# A minibinder against YbgF

The target is the Tol-pal system protein YbgF from a Gammaproteobacteria bacterium, possibly a single domain of it.

Target sequence: MELFEASRYAEALESFRELIISYPEGAYSADAYFWSGELYLVQQLFEDAREHYLVVVEKFIDHPRVADSLFKLGVLERALMNDQIANSYFSRVISEYPDTGAAELAKKSIEASNQKPN

Starting binder: NLSLKDYTEEEKKEALEMLSILKKVFGILLNSPEKIPDTQIAIMKLIGQMIDELEEIVAEVDSEKAAKLLAEVRALKKKYREKVARQEAENQ

Nothing here is measured in a lab: every structure and every outcome is a computer prediction.

## The binder's first helix

We begin with I28K. The binder's Ile28, on its first helix, rests against the target's Arg8 and Tyr9. This design ranks worse than the starting binder. The lysine only grazes the target's Glu11, and the binder's Lys24 loses its hydrogen bond to the target's Ser15. A positive charge beside an arginine is probably a poor substitute for nonpolar contact.

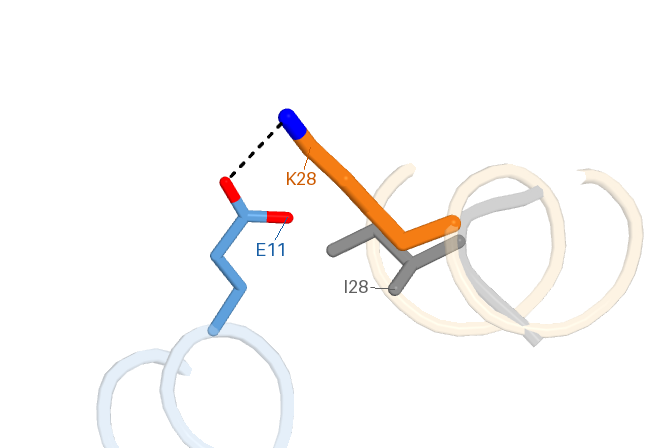
I28K near the target's Glu11, with the old binder overlaid on the new pose, the old side chain gray, the new one orange and target residues blue. Dashes in these pictures mark polar contacts in a single prediction; only those that persist from model to model count as bonds in the text.

Now take the same isoleucine and make I28M. The ranking holds level, so the starting binder remains the current lead. Methionine keeps the contacts with the target's Arg8 and Tyr9, which suggests that either nonpolar side chain will do. The binder's Lys24 also loses its bonds to the target's Glu11 and Ser15, at no apparent cost.

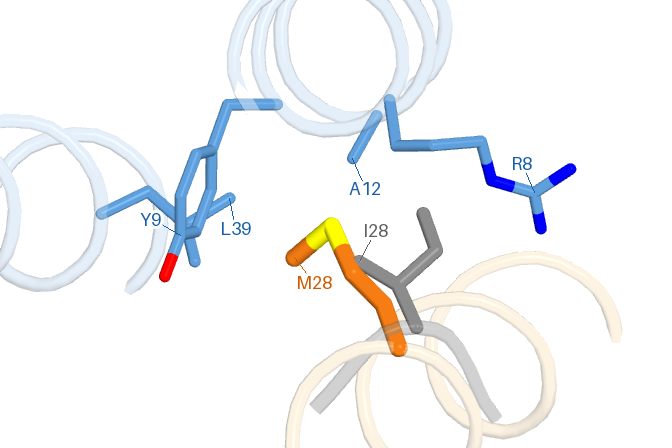
I28M with the target's Arg8, Tyr9, Ala12 and Leu39.

Next comes A15S/I21L. The binder's Ala15 just brushes the target's Tyr28, while Ile21 lies against the target's Ser15, Phe16 and Leu19. The predicted effect is negative. The serine gains a hydrogen bond to Tyr28, but the leucine misses Leu19, and the binder's Met18 loses the target's Phe16 and Asp31. Looser packing may be the cause, though we cannot separate the two mutations.

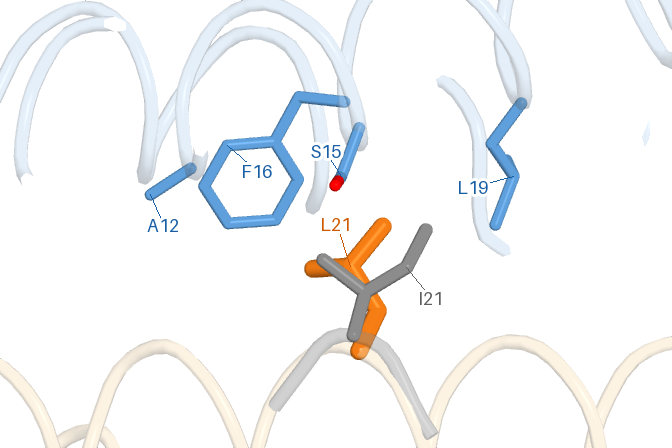
I21L with the target's Ala12, Ser15, Phe16 and Leu19.

## Around the target's Tyr28 and Ser15

In E14F/K24N, two polar contact residues change. The binder's Glu14 lies along the target's loop at Tyr23, Gly26 and Tyr28, hydrogen bonding to the backbone of Ala27 and Tyr28. Lys24 makes a salt bridge with the target's Glu11 and a hydrogen bond with its Ser15. The design ranks far worse, and the prediction cannot place it reliably. Phenylalanine cannot make those backbone bonds, but either mutation could be responsible.

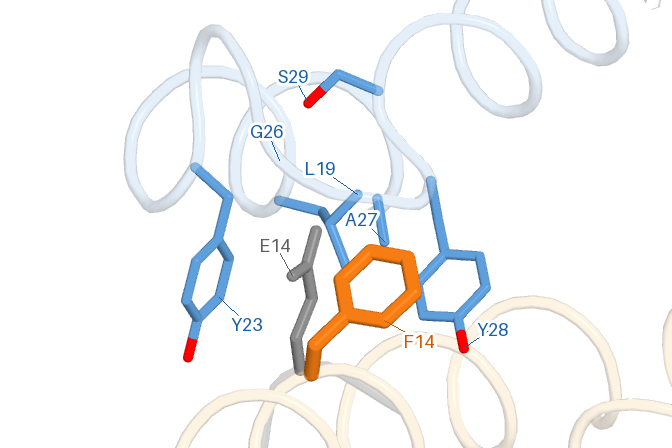
E14F overlaid on the earlier design's pose, with the target's Leu19, Tyr23 and Gly26 through Ser29.

On the second helix we try L46K/L54Y, replacing leucines that contact the target's Trp35 and Tyr28, respectively. Here the predicted effect is strongly negative, with no trustworthy binding arrangement. A charge against tryptophan or the extra bulk of tyrosine might explain it.

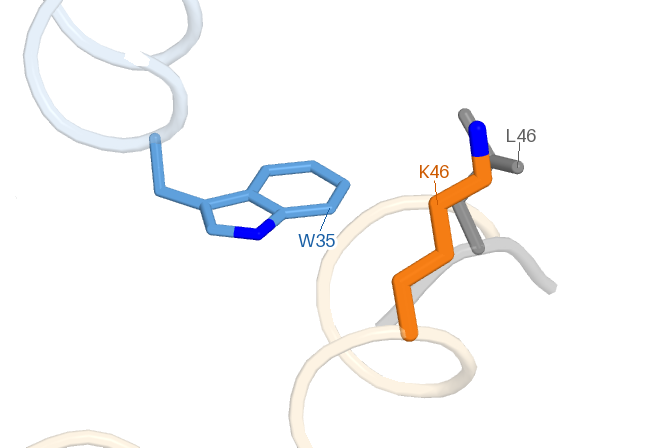
L46K with the target's Trp35.

K24R alone changes the binder's partner for the target's Glu11 and Ser15. It ranks about the same, and we keep lysine. Arginine retains the Ser15 hydrogen bond without the salt bridge, so that bridge seems dispensable.

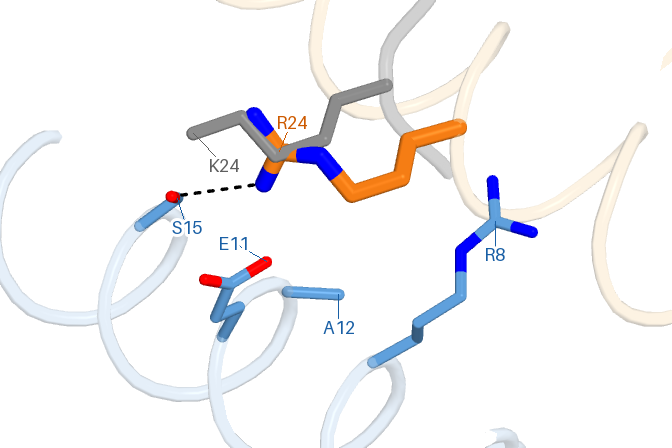
K24R with the target's Arg8, Glu11, Ala12 and Ser15.

What about E14T, at the glutamate that bonds to the target's loop backbone? It ranks worse. Threonine touches only the target's Tyr28, and is presumably too short to make the backbone hydrogen bonds.

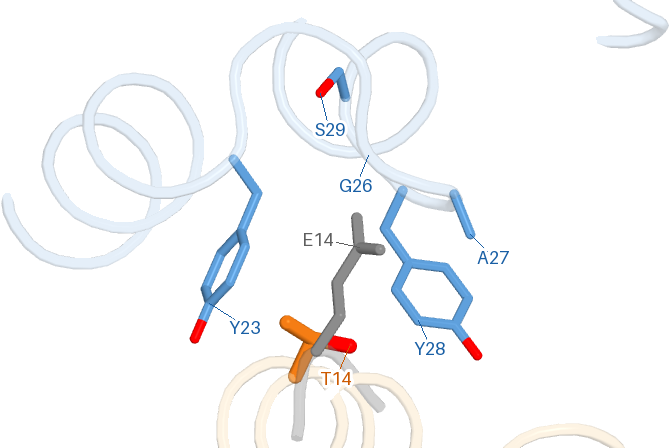
E14T with the target's Tyr23 and Gly26 through Ser29.

## Near the target's Tyr23 and Trp35

One helical turn along, E17F replaces a glutamate that touches the target's Tyr23 and hydrogen bonds to it. This design ranks far better and becomes the current lead. The phenylalanine settles against the target's Glu18 and Leu19. Meanwhile, the binder's Glu10 picks up a hydrogen bond to Tyr23, and its Ile43 meets the target's Lys72. The ring likely extends the buried nonpolar surface around Leu19, while Tyr23 still has a polar partner.

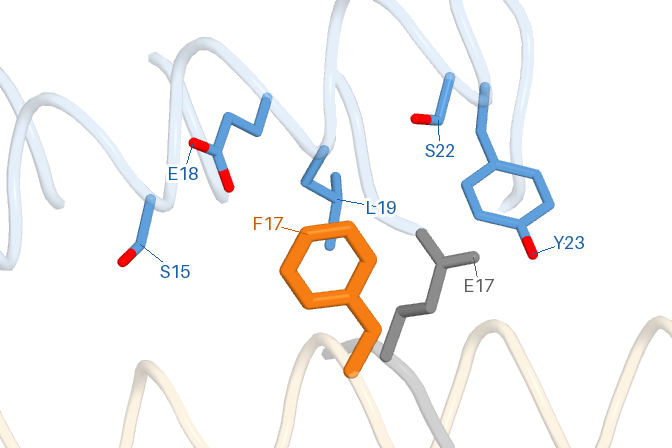
E17F with the target's Ser15, Glu18, Leu19, Ser22 and Tyr23.

With Phe17 carried forward, we make K13W/L22Q. The binder's Lys13 has only a glancing contact with the target's Tyr23, and Leu22 nestles against the target's Phe16 and Trp35. The predicted effect is negative. Tryptophan adds no real contact, glutamine loses Phe16, and the binder's Glu10 no longer bonds to Tyr23. A polar amide between aromatic rings is a plausible culprit, though it is not tested alone.

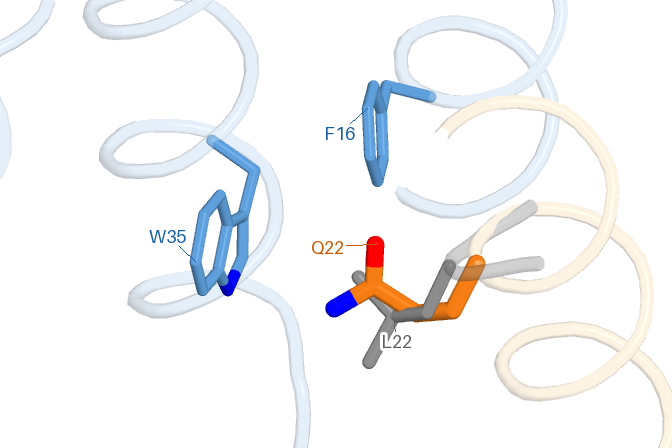
L22Q with the target's Phe16 and Trp35.

K45E reverses the charge of a second-helix residue that has no consistent contact with the target. It ranks worse than the current lead. The glutamate makes no lasting contact either, so the contacts leave this result unexplained.

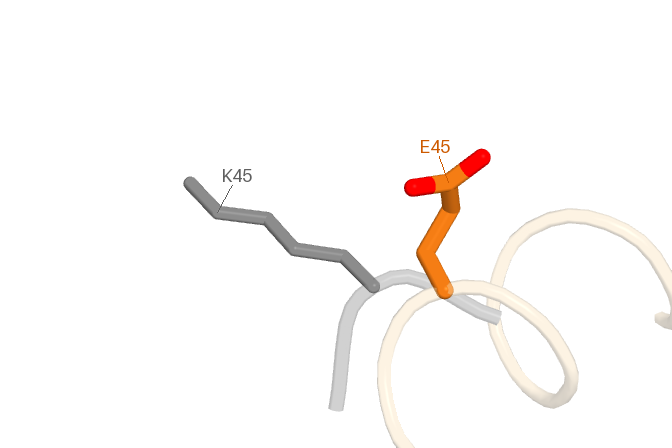
K45E, with no target residue near enough to be drawn.

E14D shortens the binder's Glu14, which in the current lead touches the target's Tyr23 and Gly26 through Tyr28 and bonds to the Ala27 backbone. The predicted effect is large and negative. Aspartate reaches only Tyr28, and the binder's Glu10 comes away from Tyr23. The charge is unchanged, so length appears to matter.

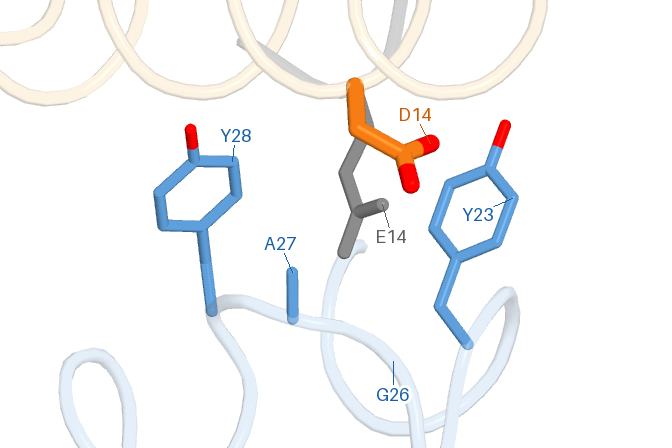
E14D with the target's Tyr23, Gly26, Ala27 and Tyr28.

Then we have L29V/I47T. The binder's Leu29 skims the target's Trp35 and Val42, and Ile47 leans on Trp35. The ranking is essentially unchanged, and neither mutation is kept. Valine falls out of contact, while threonine still meets Trp35. The binder's Leu22 loses the target's Phe16 and Trp35, but new contacts may compensate, such as the binder's Asn31 with the target's Arg8.

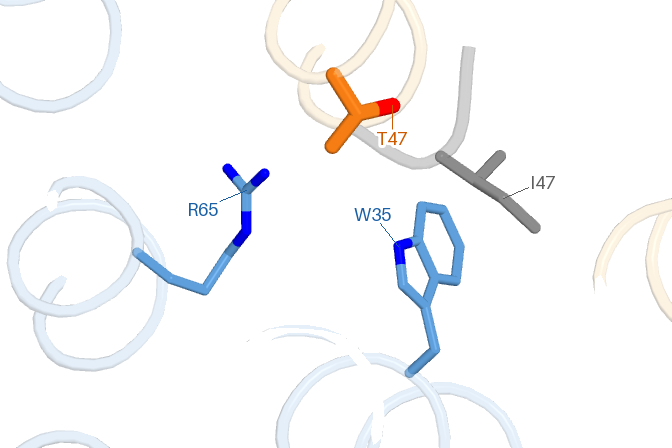
I47T with the target's Trp35 and Arg65, the old binder overlaid on the new pose.

L46F enlarges a leucine that fits against the target's Phe34, Trp35 and Asp68. This one ranks far worse. Phenylalanine keeps only Trp35, and the binder's Ile43 loses both Trp35 and the target's Lys72. The rigid ring probably cannot fit where leucine does.

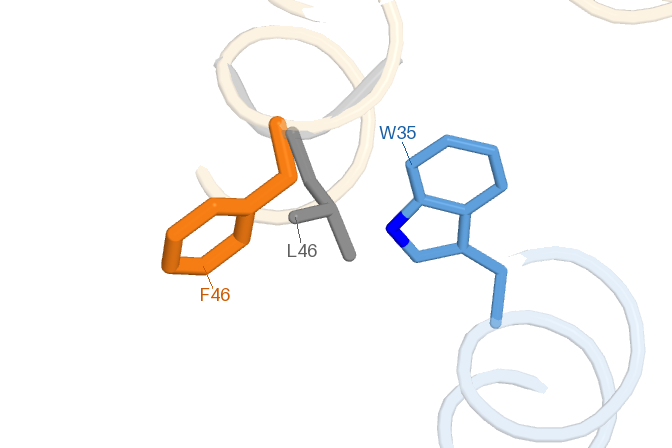
L46F with the target's Trp35, the old binder overlaid on the new pose.

## The target's Tyr23–Tyr28 loop

E14W puts an indole ring in place of the glutamate bonded to the target's Ala27 backbone. The predicted effect is strongly negative. Tryptophan touches the target's Tyr23 and Tyr28, but the backbone bond disappears, the binder shifts, and its Glu10 leaves Tyr23. Aromatic contact does not seem to replace that hydrogen bond.

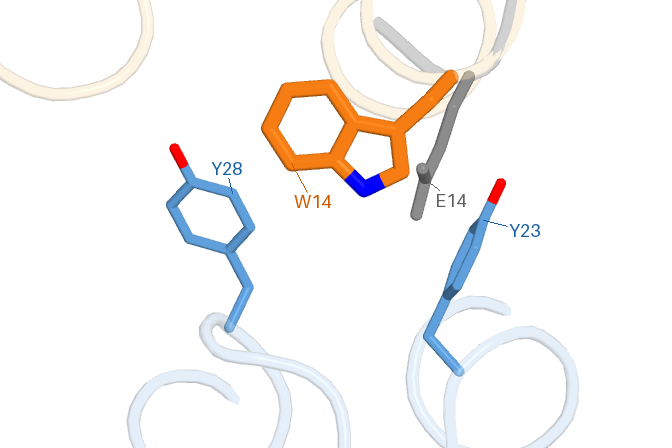
E14W with the target's Tyr23 and Tyr28, the old binder overlaid on the new pose.

E14K/K24R changes that same loop-binding glutamate, along with the lysine facing the target's Glu11 and Ser15. The pair ranks far worse. The binder's Lys14 touches only the target's Tyr23, while Arg24 keeps Ser15 and forms a salt bridge with the target's Glu18. Since K24R was neutral on the starting binder, E14K is the likelier cause: lysine cannot accept a hydrogen bond from the backbone.

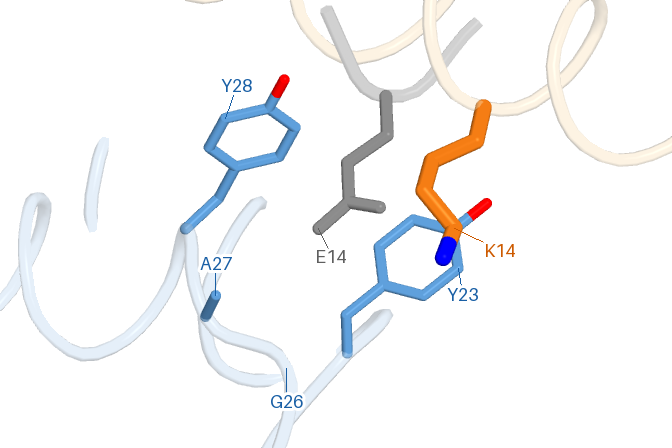
E14K with the target's Tyr23, Gly26, Ala27 and Tyr28.

## The nonpolar middle of the interface

Consider L46M/M50L. The binder's Leu46 meets the target's Phe34, Trp35 and Asp68, and Met50 meets the target's Tyr28 and Asp31. The exchange ranks worse. Both new residues keep the same partners, although the binder's Ile43 loses the target's Lys72. The contacts explain little here, and side-chain shape may be the difference.

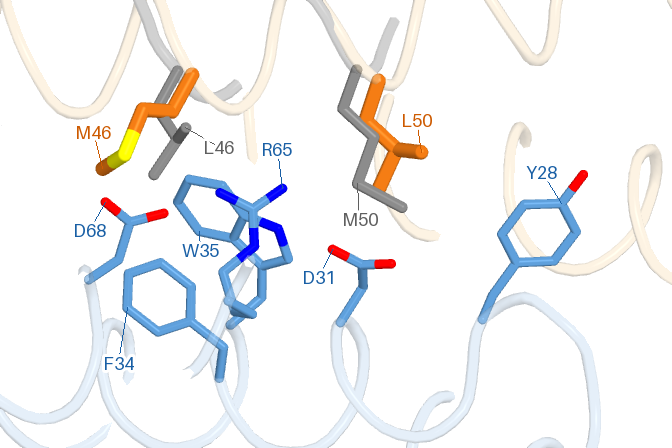
L46M/M50L with the target's Tyr28, Asp31, Phe34, Trp35, Arg65 and Asp68.

I21N changes the isoleucine lying against the target's Ser15, Phe16 and Leu19. It ranks far worse than the current lead. Asparagine hydrogen bonds to the Ser15 backbone but loses Leu19, and the binder's Leu22 loses Phe16. One new bond probably cannot pay for the lost nonpolar packing. The design with leucine here also missed Leu19.

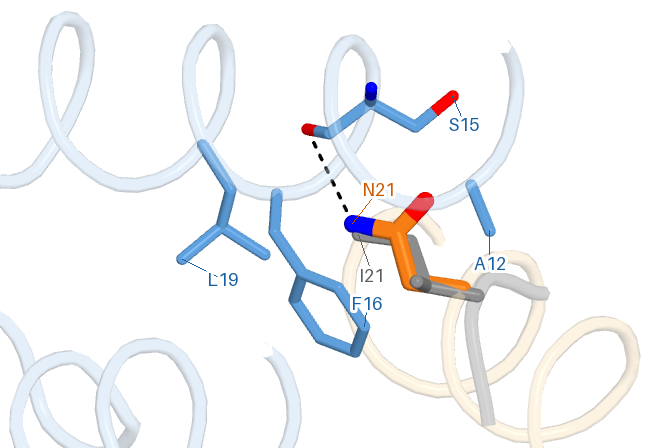
I21N with the target's Ala12, Ser15, Phe16 and Leu19.

In V25A/I47M, we replace the binder's Val25, which contacts the target's Phe16 and Leu39, and Ile47, which contacts its Trp35. The predicted effect is positive, and this becomes the current lead. Alanine keeps Leu39 and methionine keeps Trp35. The binder's Leu29 now rests on the target's Leu39 and Val42, and Phe17 gains the target's Tyr23, although Ile43 loses Trp35 and Lys72. The smaller alanine may let the first helix sit closer, but the credit belongs to the pair.

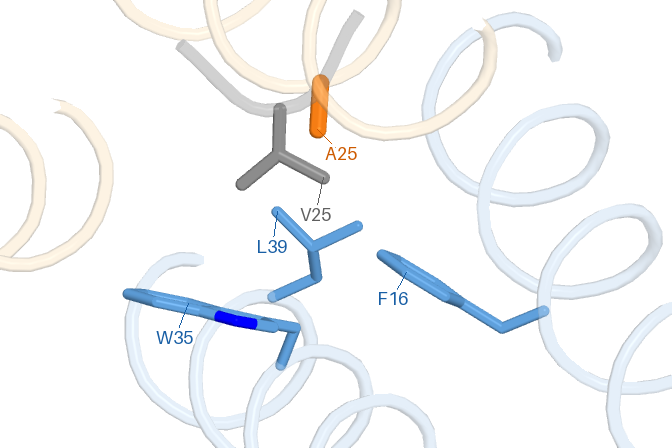
V25A with the target's Phe16, Trp35 and Leu39.

## The whole interface

The best design overall carries E17F/V25A/I47M. It ranks far better than the starting binder, and its interface is predicted with confidence.

Final binder: NLSLKDYTEEEKKEALFMLSILKKAFGILLNSPEKIPDTQIAIMKLMGQMIDELEEIVAEVDSEKAAKLLAEVRALKKKYREKVARQEAENQ

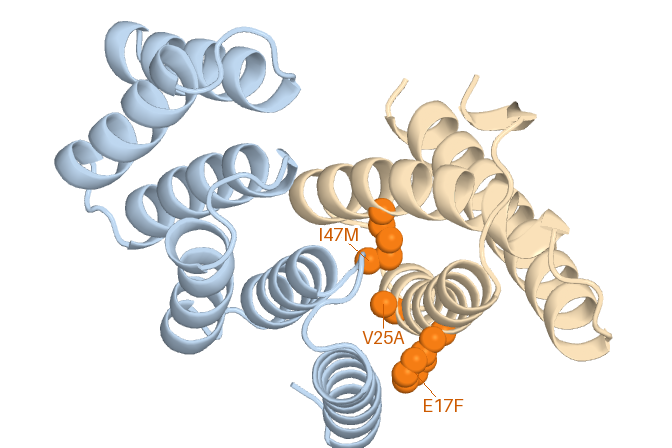
The final complex, with the target pale blue, the binder pale orange and the side chains that differ from the start as orange spheres.

So what does this target want? The predictions favor a nonpolar face on the binder's first helix. Phe17, Met18 and Ile21 cover the target's Leu19, and Leu22 meets its Phe16 and Trp35. Ala25 and Leu29 lie by the target's Leu39, and isoleucine or methionine at position 28 meets its Arg8 and Tyr9.

On the second helix, they favor leucine at position 46, with Met47 and Met50, around the target's Trp35, and Leu54 against its Tyr28. The polar residue to preserve is the binder's Glu14, long enough to hydrogen bond to the target's loop backbone. Position 24 accepts lysine or arginine.

The predictions argue against every replacement tried for Glu14, and against asparagine at 21, lysine at 28, phenylalanine at 46 and, for unclear reasons, glutamate at 45. Glutamine at 22 and lysine at 46 are also suspect, though each appears only alongside another mutation.